# Nanobody mutations against ribosomal RNA small subunit methyltransferase G from Sphingomonadales

Target sequence: MTEAEARAWIAERYGDDKIAALERYVALLLAANAEQNLISKATEPTIWTRHILDSAQLVRFAPDAEQWLDVGSGPGLPGIVIAILTGRPMLLVEPRRRRAEFLSEIAGQLALSDVRVKQAMIERVRGESFDVVTARAYAPLPEIFSSTIPLTHPSTIWILPKGRSAARELDDARQAWQGVFHVEQSLTDDEAKIIVATGVRPR

Starting nanobody, numbered sequentially: DVQLVESGGGVVQPGGSLRLSCVASGYTVSSYDSGWYRQAPGKEREKVAHILYIGRIKYADSAKGRFTISRDESKNTVYLQMNSLRPEDTAAYYCRAYDPRNALYYWGQGTLVTVSS

Co-folded model of the target and the binder:
Amino acid sequence: MTEAEARAWIAERYGDDKIAALERYVALLLAANAEQNLISKATEPTIWTRHILDSAQLVRFAPDAEQWLDVGSGPGLPGIVIAILTGRPMLLVEPRRRRAEFLSEIAGQLALSDVRVKQAMIERVRGESFDVVTARAYAPLPEIFSSTIPLTHPSTIWILPKGRSAARELDDARQAWQGVFHVEQSLTDDEAKIIVATGVRPR
Amino acid sequence: DVQLVESGGGVVQPGGSLRLSCVASGYTVSSYDSGWYRQAPGKEREKVAHILYIGRIKYADSAKGRFTISRDESKNTVYLQMNSLRPEDTAAYYCRAYDPRNALYYWGQGTLVTVSS
């Protein structure tokens, strides 16, 4: 998939105003990446496939969801992209101070009034319930489930991008966790998988 | 070739029941999200009920407690059981399928429901 094809895929489904908003996010991300190493320099020329569409594609699995949680948001991938595309409430949880400050600045500059940023370890977040949980961080599935379950309800959907290790991670997670699990293909990488889960609870 | 054919509409008295059917072809009903929408004359089309491919069900507030969405894989069909019907439920009812892998929507032609005394 080319950069132009990735942009077209998003434009066809979300419209040109969303592309314009994503272009502003890309510009801010690239400017900050010169100083902070927010994404790999090697992926800057392919940012629309490797980061933007890689994030945007997750909306496919919960297109009508209201409340979103993004764990370990880093530079805002996937959380900022999802918030731009859906316009829905989004909580970004990021423990690192500089990253949380970047996320708050980006949300402000992009006028994302329904985006909240919480500088915290996910285990310390309390008192809220979300319809969808995303995490692009490298935490293993059992840790993602254990840390996020208190922030969910029975109908919550997890949408978790994983690399080629997805099947092994899922086998490991099933030892302690039950639920409905689907392994979906990524649009951006033939070897990447996306785990879509619901009804997740302790065995 | 994805196709959706609705049936089961008709005229019914207030308090009555109807069961709408949406027969799907070109895909397996459990692989897509399924939903029912309705459009009354002069109004915007509105969501009534959804069942996601992973099994999650959601209802509009106006449908909760009265309507039930379900699917039958053996008949490749999505149902809407409508109980305790009211005159304000009068509308054309449309089945929608959504392919989550390609993010594509498909619509049926609709079936008419009239609730009148």
């Amino acid at each position: 998939m080319t950069e132009a094809e990735a942009r077209a895929w998003i434009a066809e489904r979300y419209g040109d105003d969303k592309i314009a908003a994503l272009e502003r996010y890309v510009a801010l991300l690239l400017a900050a990446n010169a100083e902070q190493n927010l994404i790999s320099k090697a992926t800057e020329p392919t940012i629309w496939t490797r980061h933007i569409l890689d994030s945007a594609q997750l909306v496919r699995f919960a297109p009508d969801a209201e409340q979103w949680l993004d764990v370990g948001s880093g530079p805002g991938l996937p959380g900022i992209v999802i918030a731009i595309l859906t316009g829905r409430p989004m909580l970004l949880v990021e423990p690192r101070r500089r990253r949380a400050e970047f996320l708050s600045e980006i949300a402000g500059q992009l006028a994302l009034s329904d985006v909240r940023v919480k500088q915290a370890m996910i285990e310390r977040v309390r008192g809220e319930s979300f319809d969808v949980v995303t995490a692009r961080a490298y935490a293993p599935l059992p840790e993602i489930f254990s840390s996020t379950i208190p922030l969910t309800h029975p109908s919550t959907i997890w949408i978790l991008p994983k690399g080629r290790s997805a099947a092994r991670e899922l086998d490991d997670a099933r030892q302690a966790w039950q639920g409905v699990f689907h392994v979906e293909q990524s649009l951006t990488d033939d070897e990447a998988k996306i785990i879509v889960a619901t009804g997740v609870r302790p065995r | 070739d994805v196709q959706l054919v609705e049936s089961g509409g008709g005229v019914v008295q207030p308090g009555g029941s109807l069961r709408l059917s949406c027969v799907a072809s070109g895909y397996t009903v459990s692989s897509y999200d399924s939903g029912w929408y309705r459009q009354a004359p002069g109004k915007e089309r509105e969501k009534v009920a959804h069942i996601l491919y992973i099994g999650r069900i959601k209802y509009a507030d106006s449908a909760k407690g009265r309507f039930t969405i379900s699917r039958d894989e053996s008949k490749n069909t999505v149902y809407l059981q409508m109980n305790s019907l009211r005159p304000e439920d009068t509308a054309a009812y449309y089945c929608r399928a959504y392919d989550p892998r390609n993010a594509l929507y498909y619509w049926g032609q609709g079936t008419l429901v009239t609730v009148s005394s």

All structures and outcomes here were computed, not measured in an experiment.

## Mutant 1: N to R at position 102

In the binder's CDR3 loop, N102 hydrogen-bonded through its backbone to target R13. With arginine, the modelled complex seemed more tightly bound, and this mutant became the incumbent, the design to beat. The backbone bond persisted, and no new contact explained the gain.

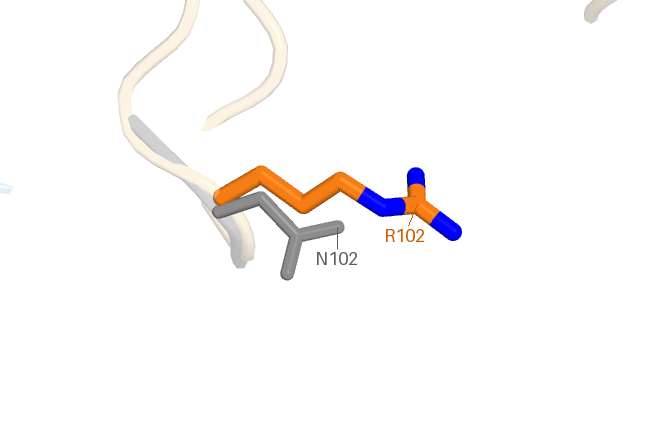
N to R at position 102, with no target residue near enough to draw; close-ups show old side chains gray, new ones orange and target residues blue. The close-ups each come from a single predicted structure, whose polar contacts are dashed; the discussion ignores those that don't recur across predictions.

## Mutant 2: A to G at position 103

Binder A103 rested against target W9 and R60. Glycine sharply decreased the predicted affinity. No reliable pose emerged, perhaps because glycine removed a packing methyl group and loosened the loop.

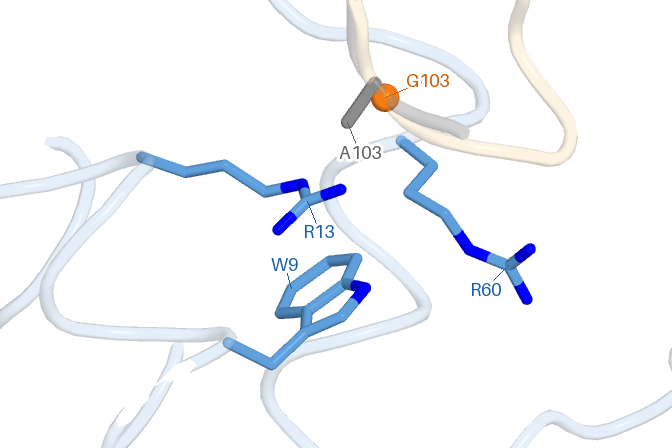
A to G at position 103, with target W9, R13 and R60.

## Mutant 3: Y to M at position 53

In CDR2, Y53 packed against target F61, H182 and E184 and hydrogen-bonded to E184. In simulations, the methionine mutant was predicted to bind far less favorably than the incumbent. Its placement was uncertain, suggesting that a flexible hydrophobic chain could not replace the ring and hydroxyl.

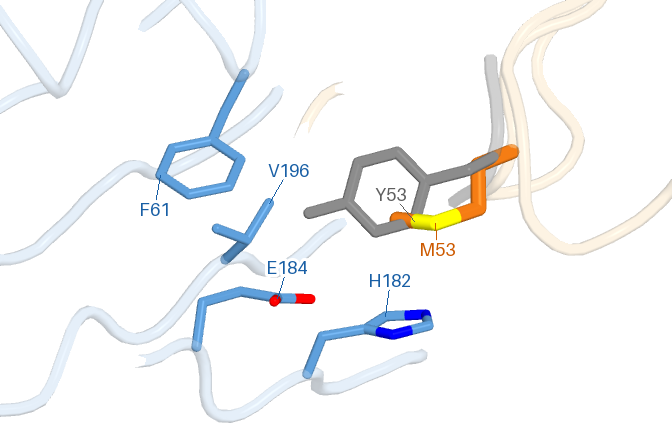
Y to M at position 53, with target F61, H182, E184 and V196.

## Mutant 4: I to K at position 54

Binder I54 lay on the target's strands, touching H182, V196, A197 and T198. With lysine, predicted recognition was much poorer. The binder found no dependable pose, plausibly because burying a charge on this partly hydrophobic surface was costly.

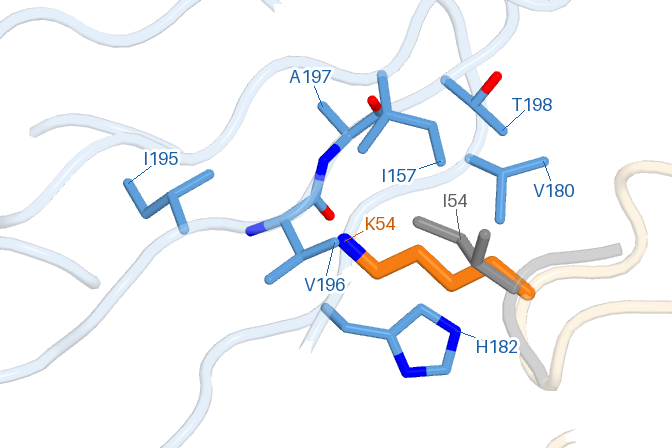
I to K at position 54, overlaid on the incumbent's pose, with target H182, V196, A197 and T198.

## Mutant 5: R to Q at position 101

Binder R101 formed a salt bridge with target E184 and a backbone hydrogen bond to target R60. Glutamine was predicted to hurt binding. The backbone bond survived, but the bridge became a neutral hydrogen bond, which may have been worth less in this particular design.

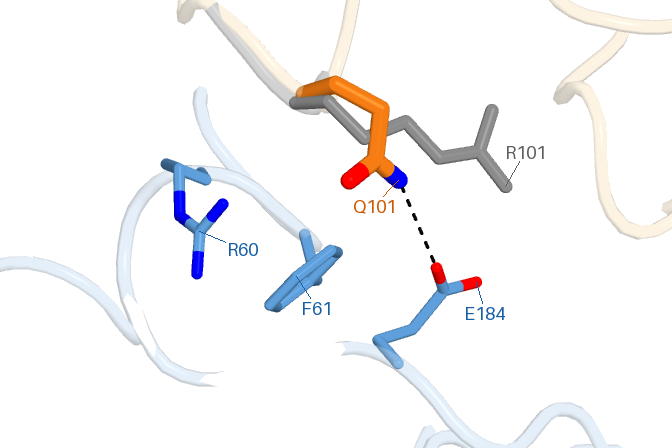
R to Q at position 101, with target R60, F61 and E184.

## Mutant 6: R to A at position 56

In CDR2, R56 leaned on target S155. The computed verdict on alanine was a probable gain in affinity, and the mutation was kept.

A56 still touched S155. Binder L52 now packed on target I157, binder K47 on target D64, and the backbone of binder I57 hydrogen-bonded to S155, although binder A103 left target W9. Removing the long side chain probably let CDR2 settle closer.

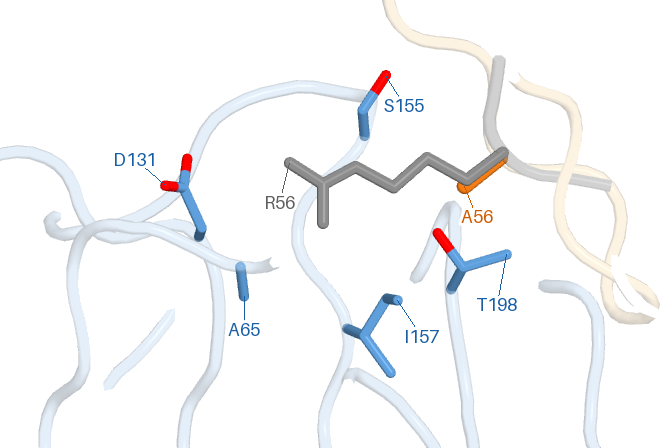
R to A at position 56, with target S155 and I157.

## Mutant 7: Y to M at position 98

In CDR3, Y98 packed against target R60 and P63 and hydrogen-bonded to the R60 backbone. With methionine, the modelled complex seemed far more loosely bound. No convincing arrangement was found, probably because the flat ring and its hydrogen bond were lost together.

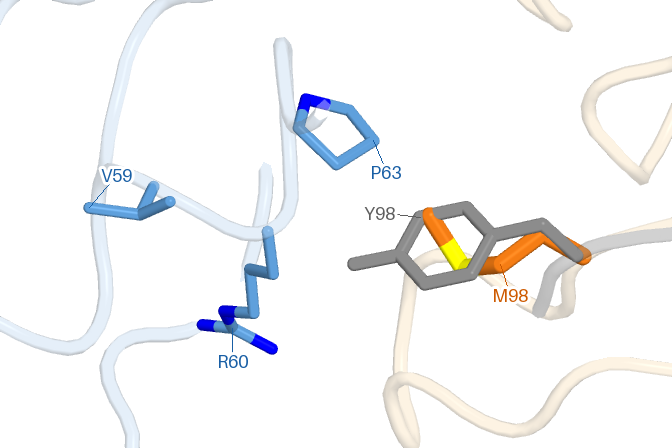
Y to M at position 98, with target V59, R60 and P63.

## Mutant 8: I to N at position 54

Binder I54 by now touched target V180 as well as H182, V196, A197 and T198. Asparagine greatly decreased the predicted affinity. The pose was again unresolved, suggesting that even an uncharged polar group suited this patch poorly.

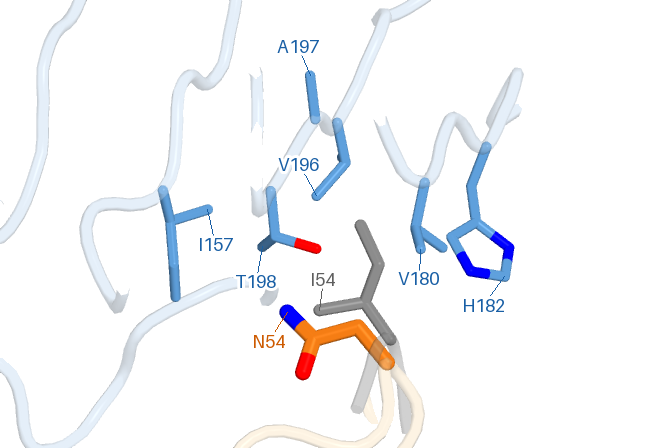
I to N at position 54, with target V180, H182, V196, A197 and T198.

## Mutant 9: Y to F at position 98

Binder Y98 offered its ring to target R60 and P63 and its hydroxyl to the R60 backbone. The phenylalanine mutant was predicted to bind less favorably than the incumbent.

The ring still packed, but its hydrogen bond was gone, even as binder P100 gained a backbone bond to R60 and binder A103 regained target W9. Since methionine had fared worse still, ring and hydroxyl probably both contributed.

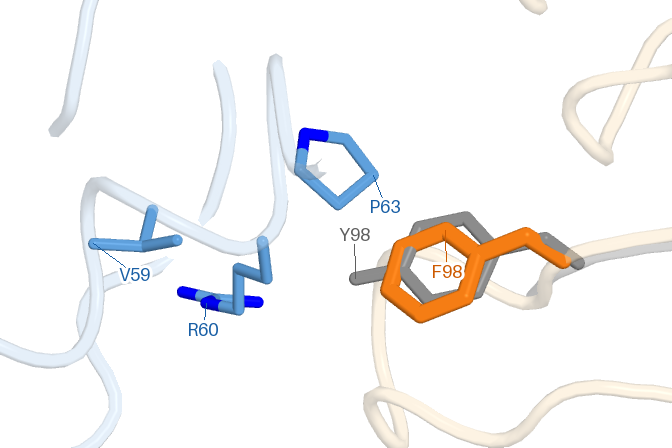
Y to F at position 98, with target V59, R60 and P63.

## Mutant 10: P to L at position 100

Binder P100 sat against target F61. With leucine, computed recognition was much poorer. Leucine still reached F61, but the salt bridge from binder K47 to target D64 disappeared. Proline restricts the backbone, so its main service may have been to shape CDR3.

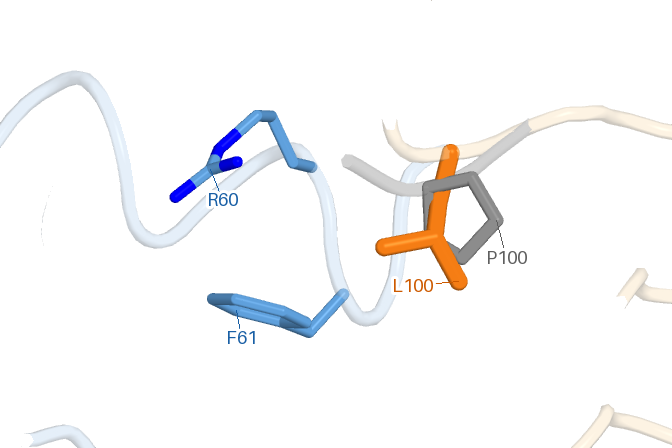
P to L at position 100, with target R60 and F61.

## Mutant 11: L to R at position 104

Binder L104 had no consistent contact with the target. Arginine was predicted to be about neutral for binding, and the incumbent stayed. R104 formed a salt bridge with target E12 but approached the positive target R13, so attraction and repulsion may have cancelled.

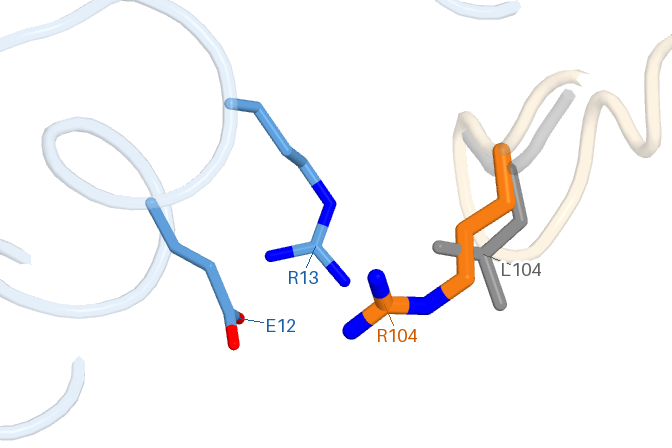
L to R at position 104, with target E12 and R13.

## Mutant 12: Y to L at position 53

Binder Y53 spanned target F61, H182 and E184, hydrogen-bonding to the last. The prediction for leucine was a large loss in affinity. As with methionine, no trustworthy pose resulted, so hydrophobicity alone appeared insufficient.

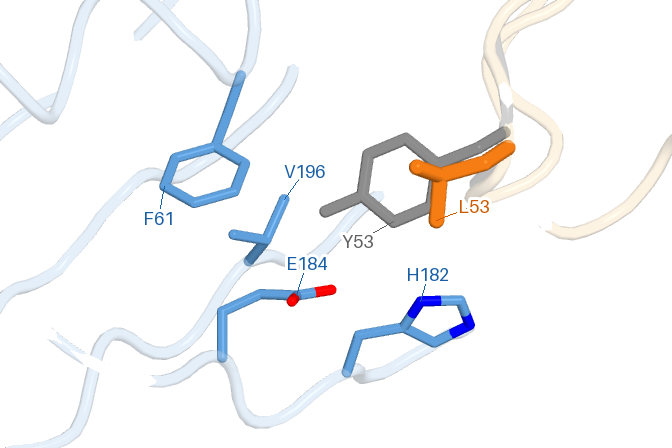
Y to L at position 53, with target F61, H182, E184 and V196.

## Mutant 13: Y to W at position 53

The incumbent's Y53 combined ring packing with a hydrogen bond to target E184. With tryptophan, the modelled complex seemed more loosely bound.

W53 kept the packing and added target V196, but lacked the hydrogen bond. Binder I54 lost target V180, and binder P100 lost target F61. The larger ring apparently filled part of tyrosine's role while displacing its neighbors.

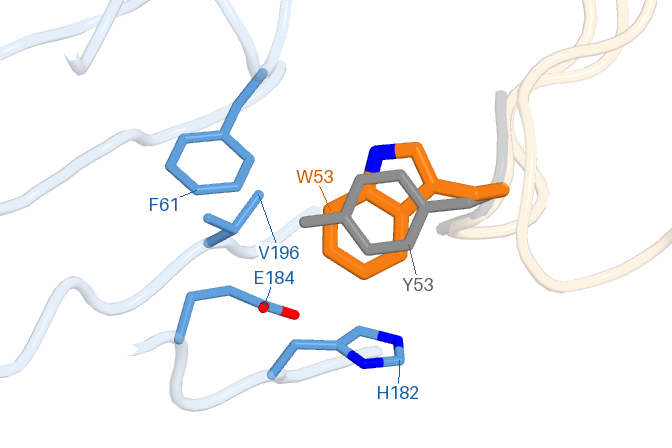
Y to W at position 53, with target F61, H182, E184 and V196.

## Mutant 14: K to T at position 58

In CDR2, K58 formed a salt bridge with target D131. Threonine increased the predicted affinity, and this mutant became the incumbent.

T58 made no lasting target contact. Binder H50 now packed against target D64, while framework residue K47 lost both its packing and its salt bridge there. These shifts did not clearly explain the gain, but they showed that the two bridges were dispensable in the model.

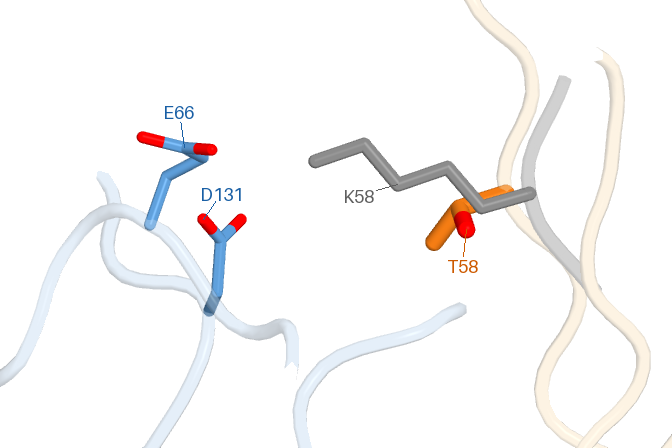
K to T at position 58, with target E66 and D131.

## Mutant 15: R to Q at position 101

Binder R101 still paired with target E184 and bonded through its backbone to target R60. In simulations, the glutamine mutant was predicted to bind about as favorably as the incumbent, which was retained.

Q101 hydrogen-bonded to both partners, just as in mutant 5. The earlier penalty thus seemed to depend on the rest of the binder, which had since changed at positions 56 and 58.

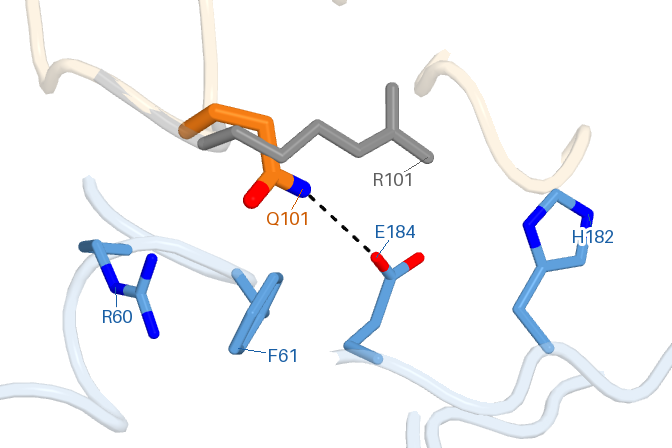
R to Q at position 101, with target R60, F61, H182 and E184.

## Mutant 16: A to G at position 56

Binder A56 nestled against target S155 and I157. With glycine, predicted recognition was poorer. Position 56 no longer held either contact, binder L52 left I157, and binder I57 lost its backbone bond to S155. A methyl group apparently steadied this stretch without crowding it.

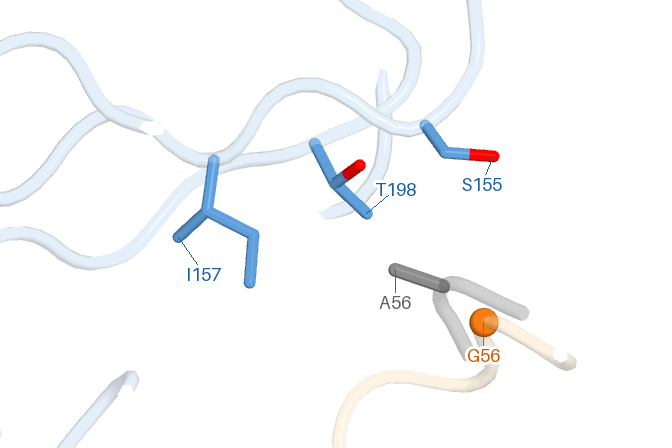
A to G at position 56, with target S155, I157 and T198.

## Mutant 17: Y to R at position 53

Binder Y53 lay across target F61, H182 and E184, with its hydroxyl bonded to E184. Arginine was predicted to hurt binding severely. It made a salt bridge with E184 and a hydrogen bond to H182, but the ring's packing vanished, and binder P100 lost F61. Polar bonds apparently could not replace an aromatic surface.

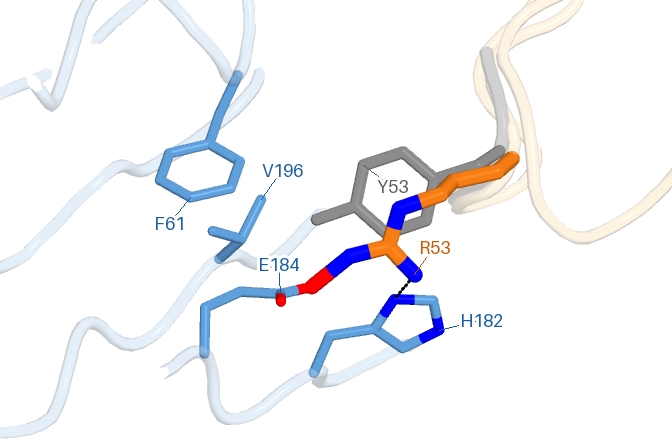
Y to R at position 53, with target F61, H182, E184 and V196.

## Mutant 18: I to L at position 54

Binder I54 covered target V180, H182, V196, A197 and T198. The computed reading for leucine was a probable loss in affinity.

L54 missed V180 and A197, binder Y53 lost target F61, and binder I57 lost its bond to target S155. Leucine is an isomer of isoleucine, so the position of the branch probably mattered as well as hydrophobicity.

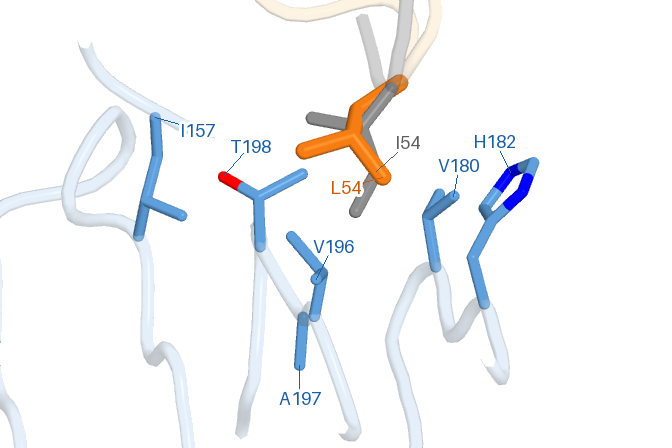
I to L at position 54, with target V180, H182, V196, A197 and T198.

## What the predictions favor

The best design was mutant 14, carrying N to R at position 102, R to A at position 56 and K to T at position 58. It had a confidently modelled interface and was predicted to bind far better than the starting nanobody.

Final sequence: DVQLVESGGGVVQPGGSLRLSCVASGYTVSSYDSGWYRQAPGKEREKVAHILYIGAITYADSAKGRFTISRDESKNTVYLQMNSLRPEDTAAYYCRAYDPRRALYYWGQGTLVTVSS

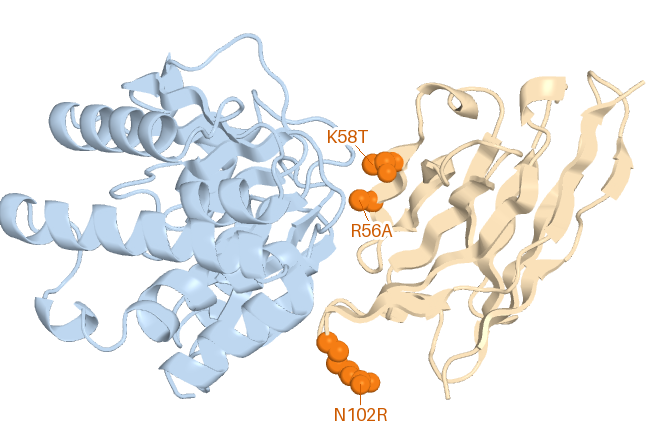
The final complex, with the target pale blue, the binder pale orange and the mutated side chains as orange spheres.

The predictions favored a binder whose CDR2 covered the target's strands while CDR3 met the helical residues R13, R60 and F61. Binder positions 53 and 98 each called for tyrosine, with a ring for packing and a hydroxyl for target E184 or the target R60 backbone, respectively. Position 54 called for isoleucine on the patch around target V196, and position 56 for alanine beside target S155 and I157.

Elsewhere in the binder, the models preferred proline at 100, alanine at 103 and, for unclear reasons, arginine at 102 and threonine at 58. Position 101 accepted arginine or glutamine in the final design. Binder R96 retained a salt bridge with target D64, but its importance went untested.

The changes to avoid, by these predictions, were nonaromatic residues at binder positions 53 and 98, polar or charged ones at 54, and glycine at 56 or 103. New salt bridges brought no predicted gain where they replaced close packing or sat beside a like charge.